The target is a DUF6916 domain-containing protein from Microterricola, possibly a single domain of it, and the binder is a 71-residue minibinder. All structures and binding effects described here are computed rather than measured, and may be mistaken.

Target sequence: MSGHTPGLPSHAELLAVVGDDFAASDGAGQPLELTLTACSDLRSGGGYMSFSLTLRSADAREQGIFALSHATLGDVEIFLVPSGADASGTEYTASFTSLEA

Starting design: SVREEMERLLAYLERKAREEGNSLAAILHGQLRFLYFEGDPDSPAVENFMETVKDPEKRRRLIEEVERKVQ

Structure prediction before any mutation:
């Protein structure tokens, strides 16, 4: 078991669903749809592994703990930060570090 | 200082994850640890996340969500 954070799908599981939509709720409990648009490669250093997720939605929301639901991954809560916006929507980022196995 | 608050928050989250099996604490610990050790201070994502760490009210809300997630 390498680098797994309890309650978070593994890097491999997240990578497998890039392009999928998630039903979500923001920190205020308001629903939105998020699309997972990128899952970065795992990076190792100093006994830790890290990676980042990029998501997009048409909706602009305040940063906070979002509840996400996916058909195969189930439910997960992660802190999402708005990291950019354009005419088509808002980008959100979440990045994680964990101990190497 | 902000560094001291960050370190206290990291320790709190690690304890909740390890001692209580709190999965939200485990996830947030990994996210905050990324910010502390690997985040690019010039990126909007890191800047925005730091606002939650710096603001006592936002920190308190984050802690309240962890405490609400018993288990």
């Amino acid at each position: 078991m390498s680098g797994h954070t309890p309650g978070l799908p593994s890097h491999a599981e997240l990578l497998a669903v890039v392009g999928d939509d998630f039903a979500a709720s923001d920190g205020a409990g308001q629903p939105l749809e998020l699309t997972l648009t990128a899952c970065s490669d795992l990076r190792s250093g100093g006994g830790y592994m890290s990676f980042s997720l990029t998501l997009r939605s048409a909706d602009a929301r305040e940063q906070g703990i979002f509840a996400l639901s996916h058909a195969t991954l189930g439910d997960v809560e992660i802190f999402l930060v708005p990291s950019g916006a354009d005419a088509s929507g808002t980008e959100y980022t979440a990045s994680f570090t964990s101990l190497e196995a | 200082s902000v560094r001291e608050e960050m370190e206290r928050l990291l320790a709190y989250l690690e304890r909740k994850a390890r001692e209580e099996g709190n999965s939200l604490a485990a996830i947030l610990h990994g996210q905050l640890r990324f910010l502390y050790f690997e985040g690019d201070p010039d990126s909007p994502a890191v800047e925005n996340f730091m606002e939650t760490v710096k603001d006592p009210e936002k920190r308190r809300r984050l802690i309240e969500e962890v405490e609400r997630k018993v288990q």

The starting design lays helix 2 against the target's strands and an adjoining loop. Binder Ile27 meets target Gly7, Leu8, Ile78 and Phe96, while binder Gly30 and Gln31 hydrogen-bond to the backbones of target Thr97 and Phe79, respectively. Further along, binder Arg33 reaches target Tyr48, and binder Phe34 and Glu38 reach target Ser50. Helices 3 and 4 cover target Gln63, Ile65, Phe79 and Val81, and binder Lys69 forms a salt bridge with target Glu77. Each design below is compared with the parent sequence, the best found up to that point.

## Design 1: Gln31 to Lys

With Gln31 to Lys, predicted affinity decreases sharply. The glutamine, in helix 2, hydrogen-bonds to the backbone of target Phe79 and lies against Phe79 and Phe96. The lysine variant cannot be placed reliably on the target, perhaps because a long, positively charged side chain cannot accept a backbone hydrogen bond.

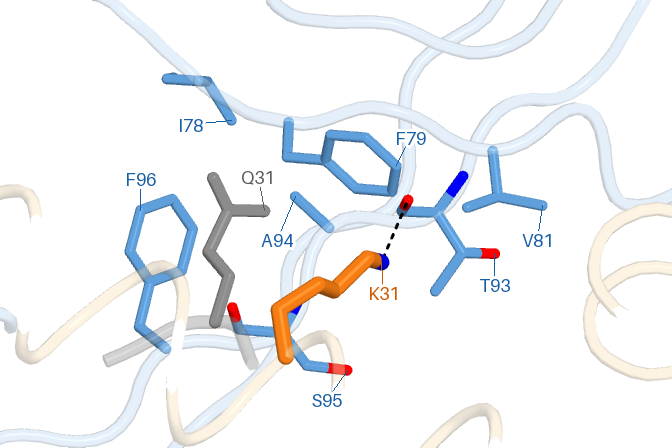
Gln31 to Lys near target Phe79 and Phe96, with the old side chain gray, the new one orange and target residues blue. Only one of the repeated predictions is pictured each time, with dashes for its possible hydrogen bonds; the text follows the consensus of the predictions, so the two can differ.

## Design 2: Phe34 to Ser

Phe34 to Ser is disfavored by the calculation. The helix 2 ring spans target Ser50, Ser95 and Phe96, whereas serine reaches only the last two, and binder Arg33 loses target Thr97. The small side chain probably covers too little of the strand surface.

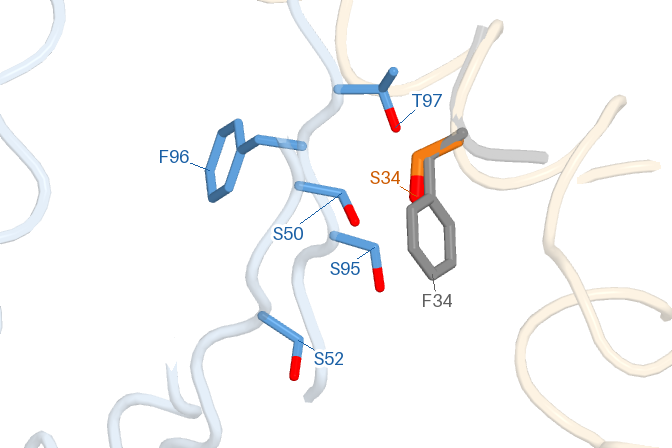
Phe34 to Ser with target Ser50, Ser95, Phe96 and Thr97.

## Design 3: Leu32 to Phe

The Leu32 to Phe design is predicted to bind more tightly and becomes the parent sequence. The helix 2 leucine has no consistent target contact, but phenylalanine reaches target Phe79, plausibly burying more of that nonpolar ring. Nearby contacts shift, with binder Phe34 trading target Phe96 for Thr97.

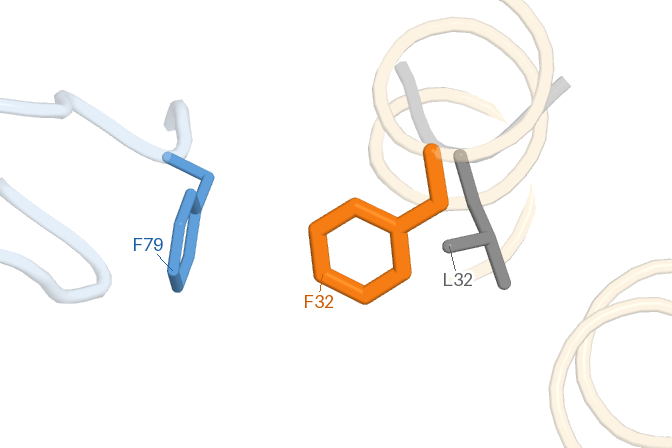
Leu32 to Phe beside target Phe79.

## Design 4: Phe32 to Tyr

Phe32 to Tyr is far inferior by the score. Tyrosine still meets target Phe79, but binder Asn48 loses target Val81 and its hydrogen bond to the Pro82 backbone, and binder Leu24 leaves target Ile65. Although some contacts form elsewhere, the added hydroxyl seems poorly accommodated in this nonpolar setting.

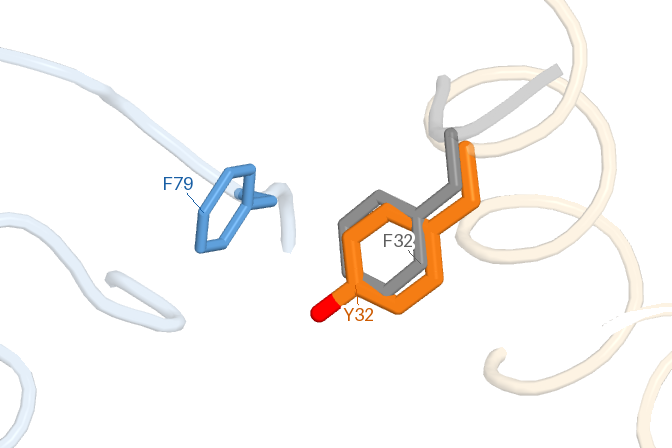
Phe32 to Tyr beside target Phe79.

## Design 5: Phe34 to Tyr

Phe34 to Tyr leaves predicted affinity essentially unchanged, and the parent sequence is kept. Both rings lie against target Ser50, Ser95 and Thr97. These small polar neighbors apparently allow a hydroxyl without rewarding it.

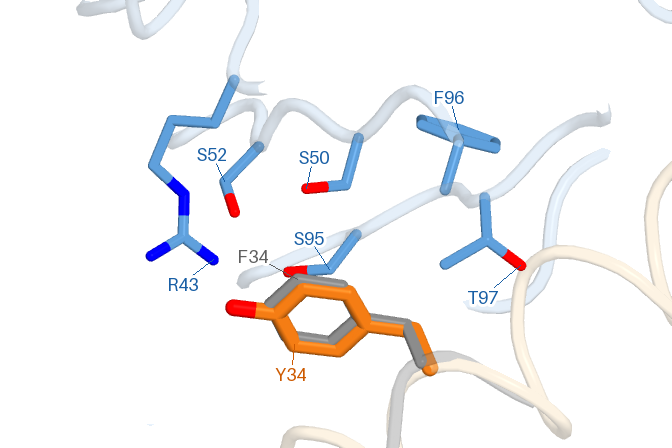
Phe34 to Tyr with target Ser50, Ser95 and Thr97.

## Design 6: Phe34 to His

The Phe34 to His design is expected to be a much weaker binder. Histidine keeps target Ser95 and hydrogen-bonds to Thr97, but no longer reaches Ser50, and binder Gly30 loses its backbone hydrogen bond to Thr97. Together with the serine and tyrosine results, this suggests a need for a large ring that extends to Ser50.

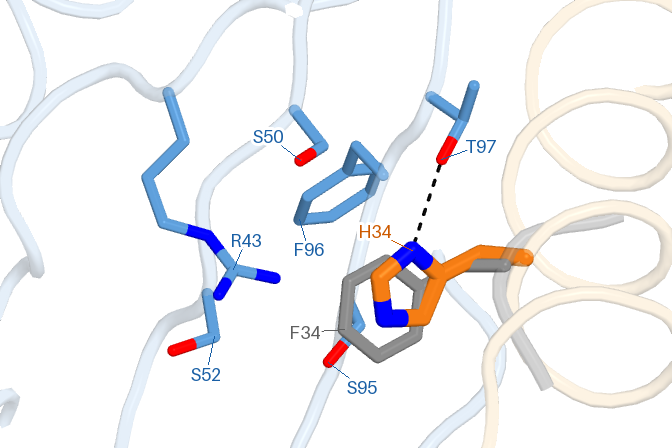
Phe34 to His with target Ser50, Ser95 and Thr97.

## Design 7: Glu38 to Arg

Predicted affinity decreases with Glu38 to Arg. In the parent sequence, this helix 2 glutamate forms a salt bridge with target Arg43. Arginine instead hydrogen-bonds to the backbone of target Gly45, and bringing a second positive charge near Arg43 may be costly.

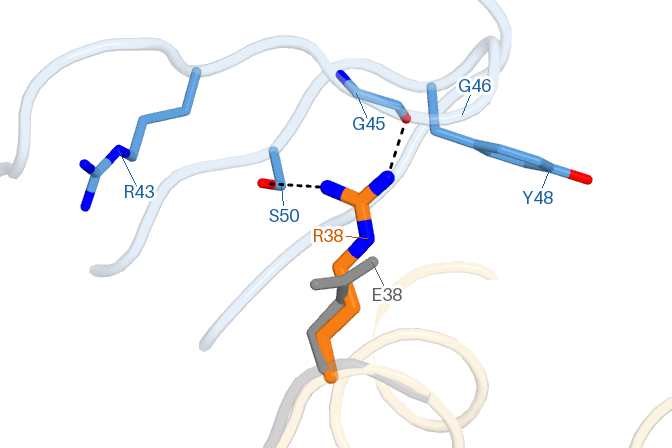
Glu38 to Arg near target Arg43 and Gly45.

## Design 8: Leu28 to Met

Leu28 to Met is about level with the parent sequence by the score and is not adopted. In helix 2, leucine touches target Ile65 and Phe79, and methionine only Ile65. Other contacts also lapse, including the bond from binder Gly30 to target Thr97, so the contacts do not explain the even result.

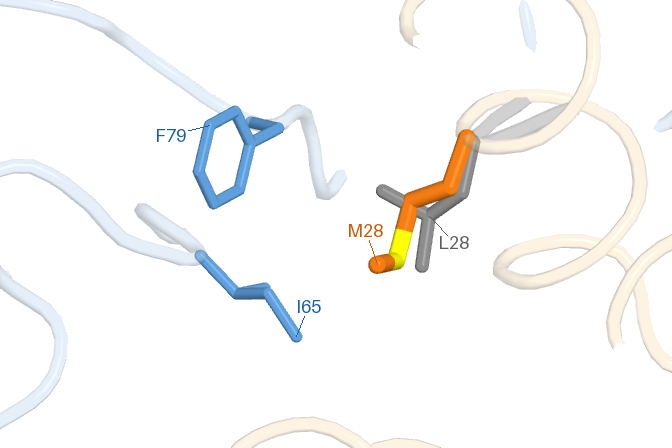
Leu28 to Met with target Ile65 and Phe79.

## Design 9: Asn48 to Val

The calculation is indifferent to Asn48 to Val, and asparagine stays. This helix 3 residue keeps its backbone hydrogen bond to target Gln63 and its contact with Val81. Valine gives up the hydrogen bond to the target Pro82 backbone but rests against Pro82 and Gln63, which may compensate.

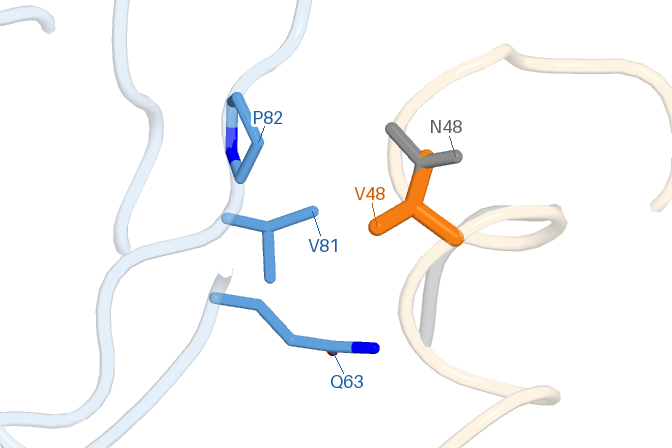
Asn48 to Val with target Gln63, Val81 and Pro82.

## Design 10: Gln31 to Glu

Gln31 to Glu is predicted to bind about as tightly as the parent sequence and is not retained. Glutamate preserves the hydrogen bond to the target Phe79 backbone and the contacts with Phe79 and Phe96. Glutamine and glutamate share a shape and an acceptor oxygen that lysine lacks, which probably matters more than neutrality.

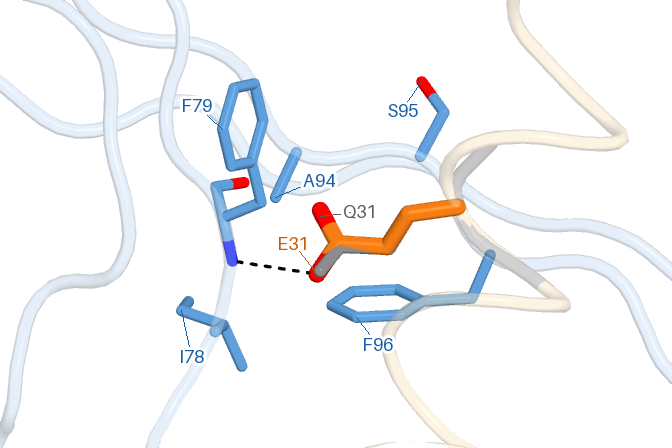
Gln31 to Glu with target Phe79 and Phe96.

## Design 11: Ala45 to Leu

The Ala45 to Leu design is inferior by the score. The helix 3 alanine touches target Val81; leucine adds Thr93, and further contacts appear elsewhere. These gains do not account for the decline, though the extra bulk may hinder the seating of the helix.

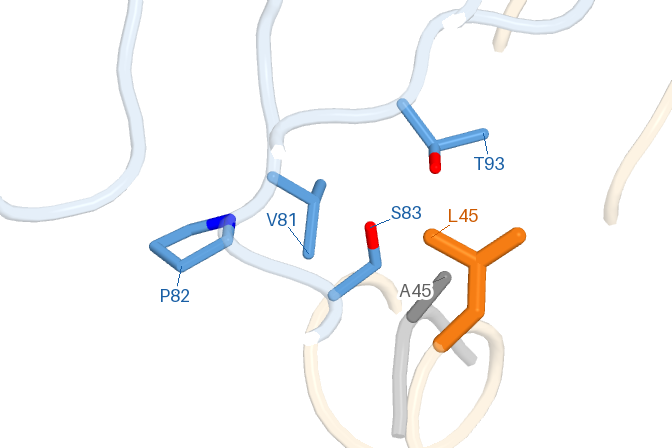
Ala45 to Leu with target Val81 and Thr93.

## Design 12: Glu38 to Ala

With Glu38 to Ala, predicted affinity increases greatly, and this design becomes the parent sequence. Alanine forfeits the salt bridge with target Arg43 and has no lasting target contact. Elsewhere, binder Leu35, Ala45 and Thr52 gain packing against target Phe79, Thr93 and Gln63, respectively, while binder Leu24 and Ile27 shed some contacts. Removing a long, charged side chain may let the binder settle more favorably, consistent with alanine outperforming both glutamate and arginine.

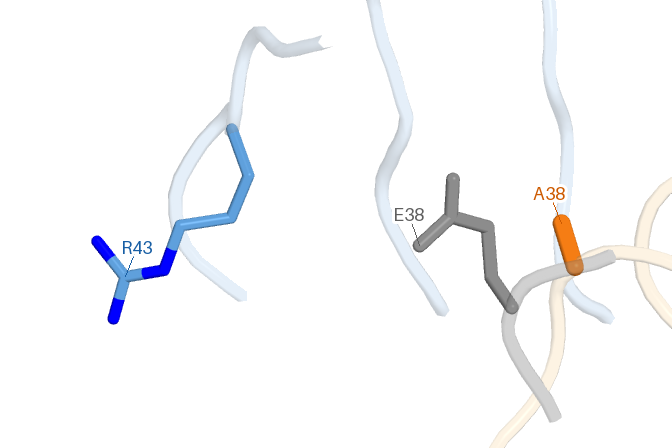
Glu38 to Ala near target Arg43.

## Design 13: Ala45 to Trp

Ala45 to Trp is strongly disfavored by the calculation. Alanine now touches target Val81 and Thr93, and tryptophan adds Ser83. However, the packing of binder Leu35 against target Phe79 and of binder Thr52 against target Gln63 disappears, while binder Leu24 and Ile27 recover earlier contacts. As with leucine, bulk here may prevent a close approach.

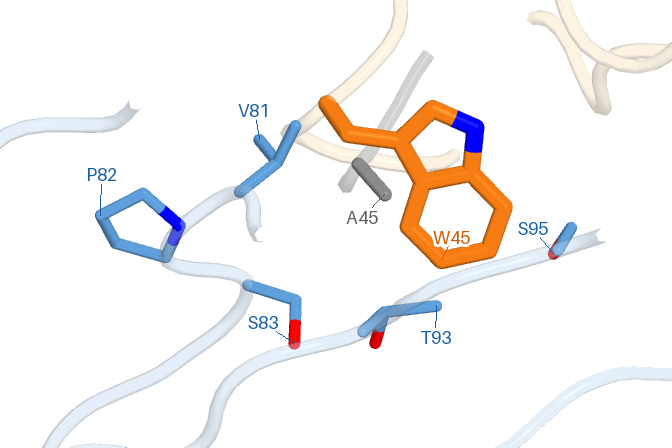
Ala45 to Trp with target Val81, Ser83 and Thr93.

## Design 14: Phe49 to Thr

Phe49 to Thr makes no appreciable difference to predicted affinity, so phenylalanine remains. The helix 3 ring contacts target Phe79, whereas threonine touches target Val81 and hydrogen-bonds to Gln63, a bond that binder Thr52 loses. The ring appears dispensable, perhaps because other binder residues also cover Phe79.

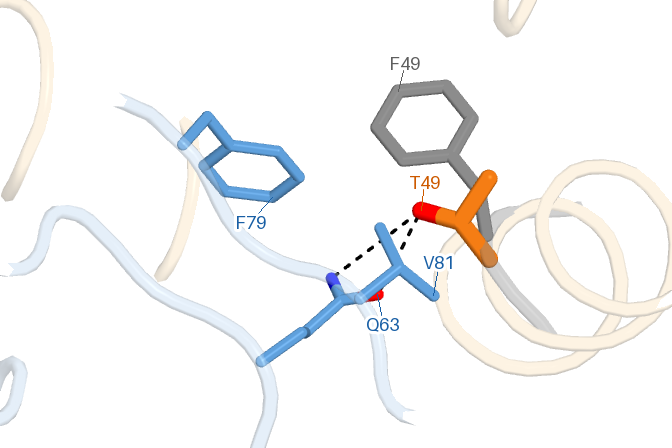
Phe49 to Thr with target Gln63, Phe79 and Val81.

## Design 15: Ser23 to Glu

The Ser23 to Glu design is predicted to bind much more weakly. The helix 2 serine only grazes target loop residues Pro6 and Gly7, while glutamate lies against them. Binder Leu35 and Phe49 lose target Phe79, and binder Ala45 loses target Thr93. A long, charged side chain at the loop may shift the binder away from these strand contacts.

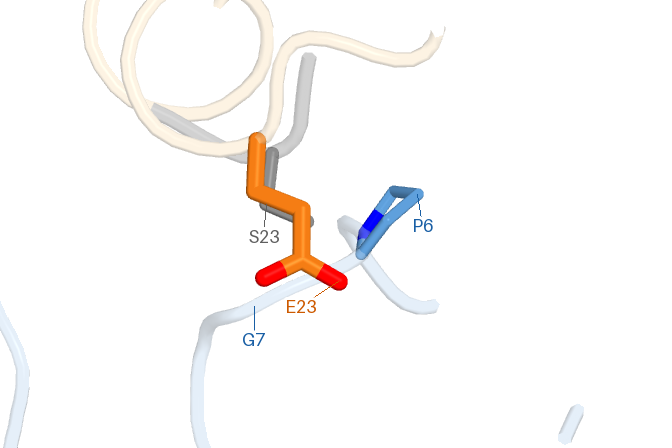
Ser23 to Glu beside target Pro6 and Gly7.

## Design 16: Gly30 to Asn

For Gly30 to Asn, the calculation returns a far inferior design. The helix 2 glycine hydrogen-bonds to target Thr97 through its backbone. Asparagine bonds to target Thr5 and Thr97 and touches Phe96, but binder Leu24, Ile27 and Arg33 lose target Glu77, Phe96 and Tyr48, respectively. The helix probably passes too close to the strand to admit this side chain.

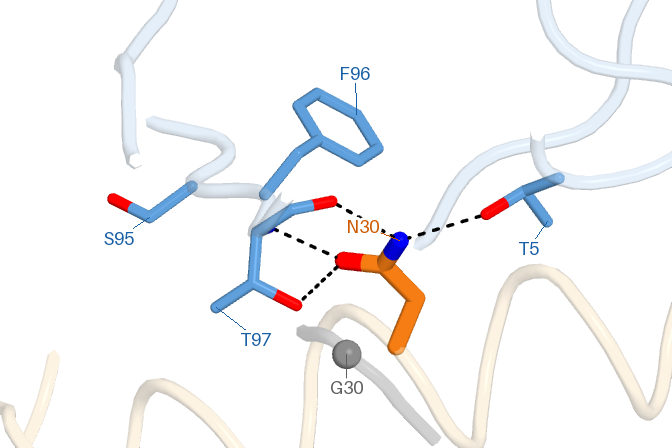
Gly30 to Asn with target Thr5, Phe96 and Thr97.

## Design 17: Arg33 to Pro

Predicted affinity decreases steeply with Arg33 to Pro. Arginine lies against target Tyr48, whereas the proline variant yields no dependable bound arrangement. Proline lacks a backbone NH and may distort helix 2, so the result says little about the value of the arginine contact itself.

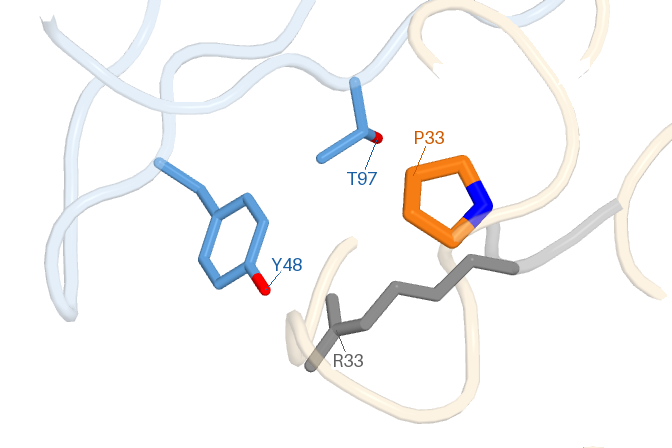
Arg33 to Pro near target Tyr48 and Thr97.

## Design 18: Ser23 to Pro

Ser23 to Pro is neither favored nor disfavored by the calculation and is not carried forward. Like serine, proline only brushes target Pro6 and Gly7. Binder Ile27 gains target Gly7, and binder Thr52 loses its hydrogen bond to target Gln63. Compact, uncharged residues seem to fit where glutamate does not.

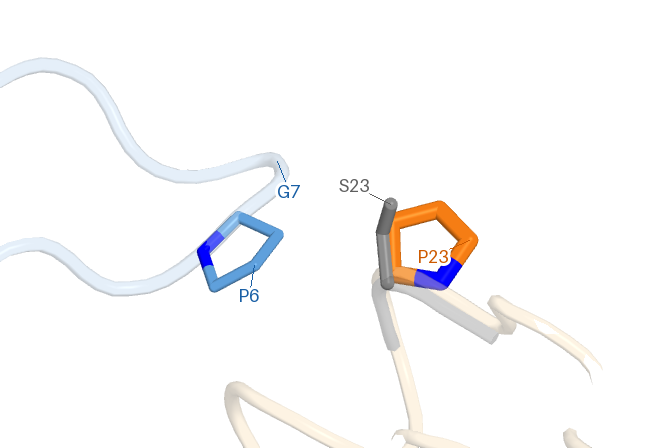
Ser23 to Pro beside target Pro6 and Gly7.

## Design 19: Thr52 to Gln

The Thr52 to Gln design is expected to be a comparable binder, and threonine is kept. Both residues contact target Gln63 from helix 3, but only threonine hydrogen-bonds to it. That bond appears to contribute little.

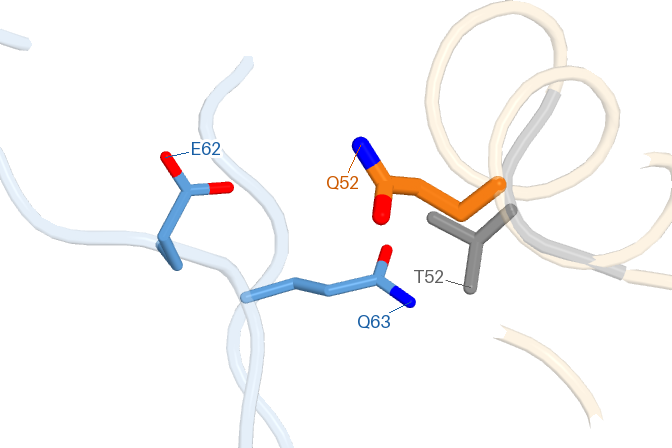
Thr52 to Gln near target Glu62 and Gln63.

## Final design and target preferences

The best sequence is design 12, which carries Leu32 to Phe and Glu38 to Ala. It is predicted to bind much more tightly than the starting design, with a confidently modelled interface.

Final design: SVREEMERLLAYLERKAREEGNSLAAILHGQFRFLYFAGDPDSPAVENFMETVKDPEKRRRLIEEVERKVQ

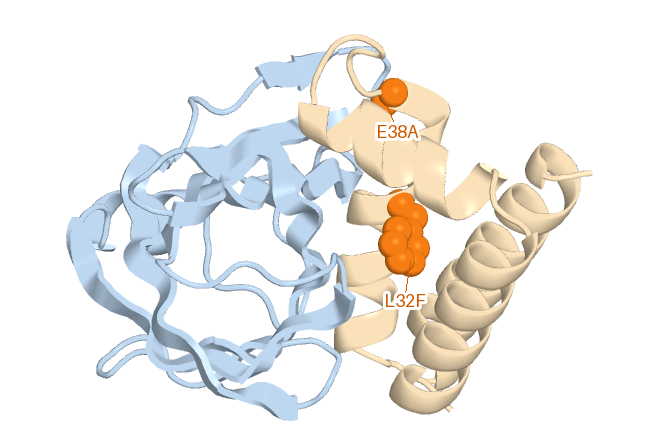
The final complex, with the target pale blue, the binder pale orange and side chains that differ from the start as orange spheres.

The predictions favor an interface carried by helix 2, with nonpolar cover for target Phe79 from binder Phe32 and Leu35, supported by Phe49 and Leu62. Binder position 31 suits glutamine or glutamate, bonding to the Phe79 backbone, and position 34 suits phenylalanine or tyrosine over target Ser95 and Thr97. Small residues are preferred at several binder positions: glycine at 30, alanine at 38 and 45, and serine or proline at 23. Positions 28, 48, 49 and 52 each tolerate the one alternative tried.

The calculations argue against lysine at binder position 31, tyrosine at 32, proline at 33, serine or histidine at 34, long charged side chains at 23 and 38, and added bulk at 30 and 45. Overall, they favor a close fit against the target's strands over side chains that merely add a hydrogen bond or salt bridge.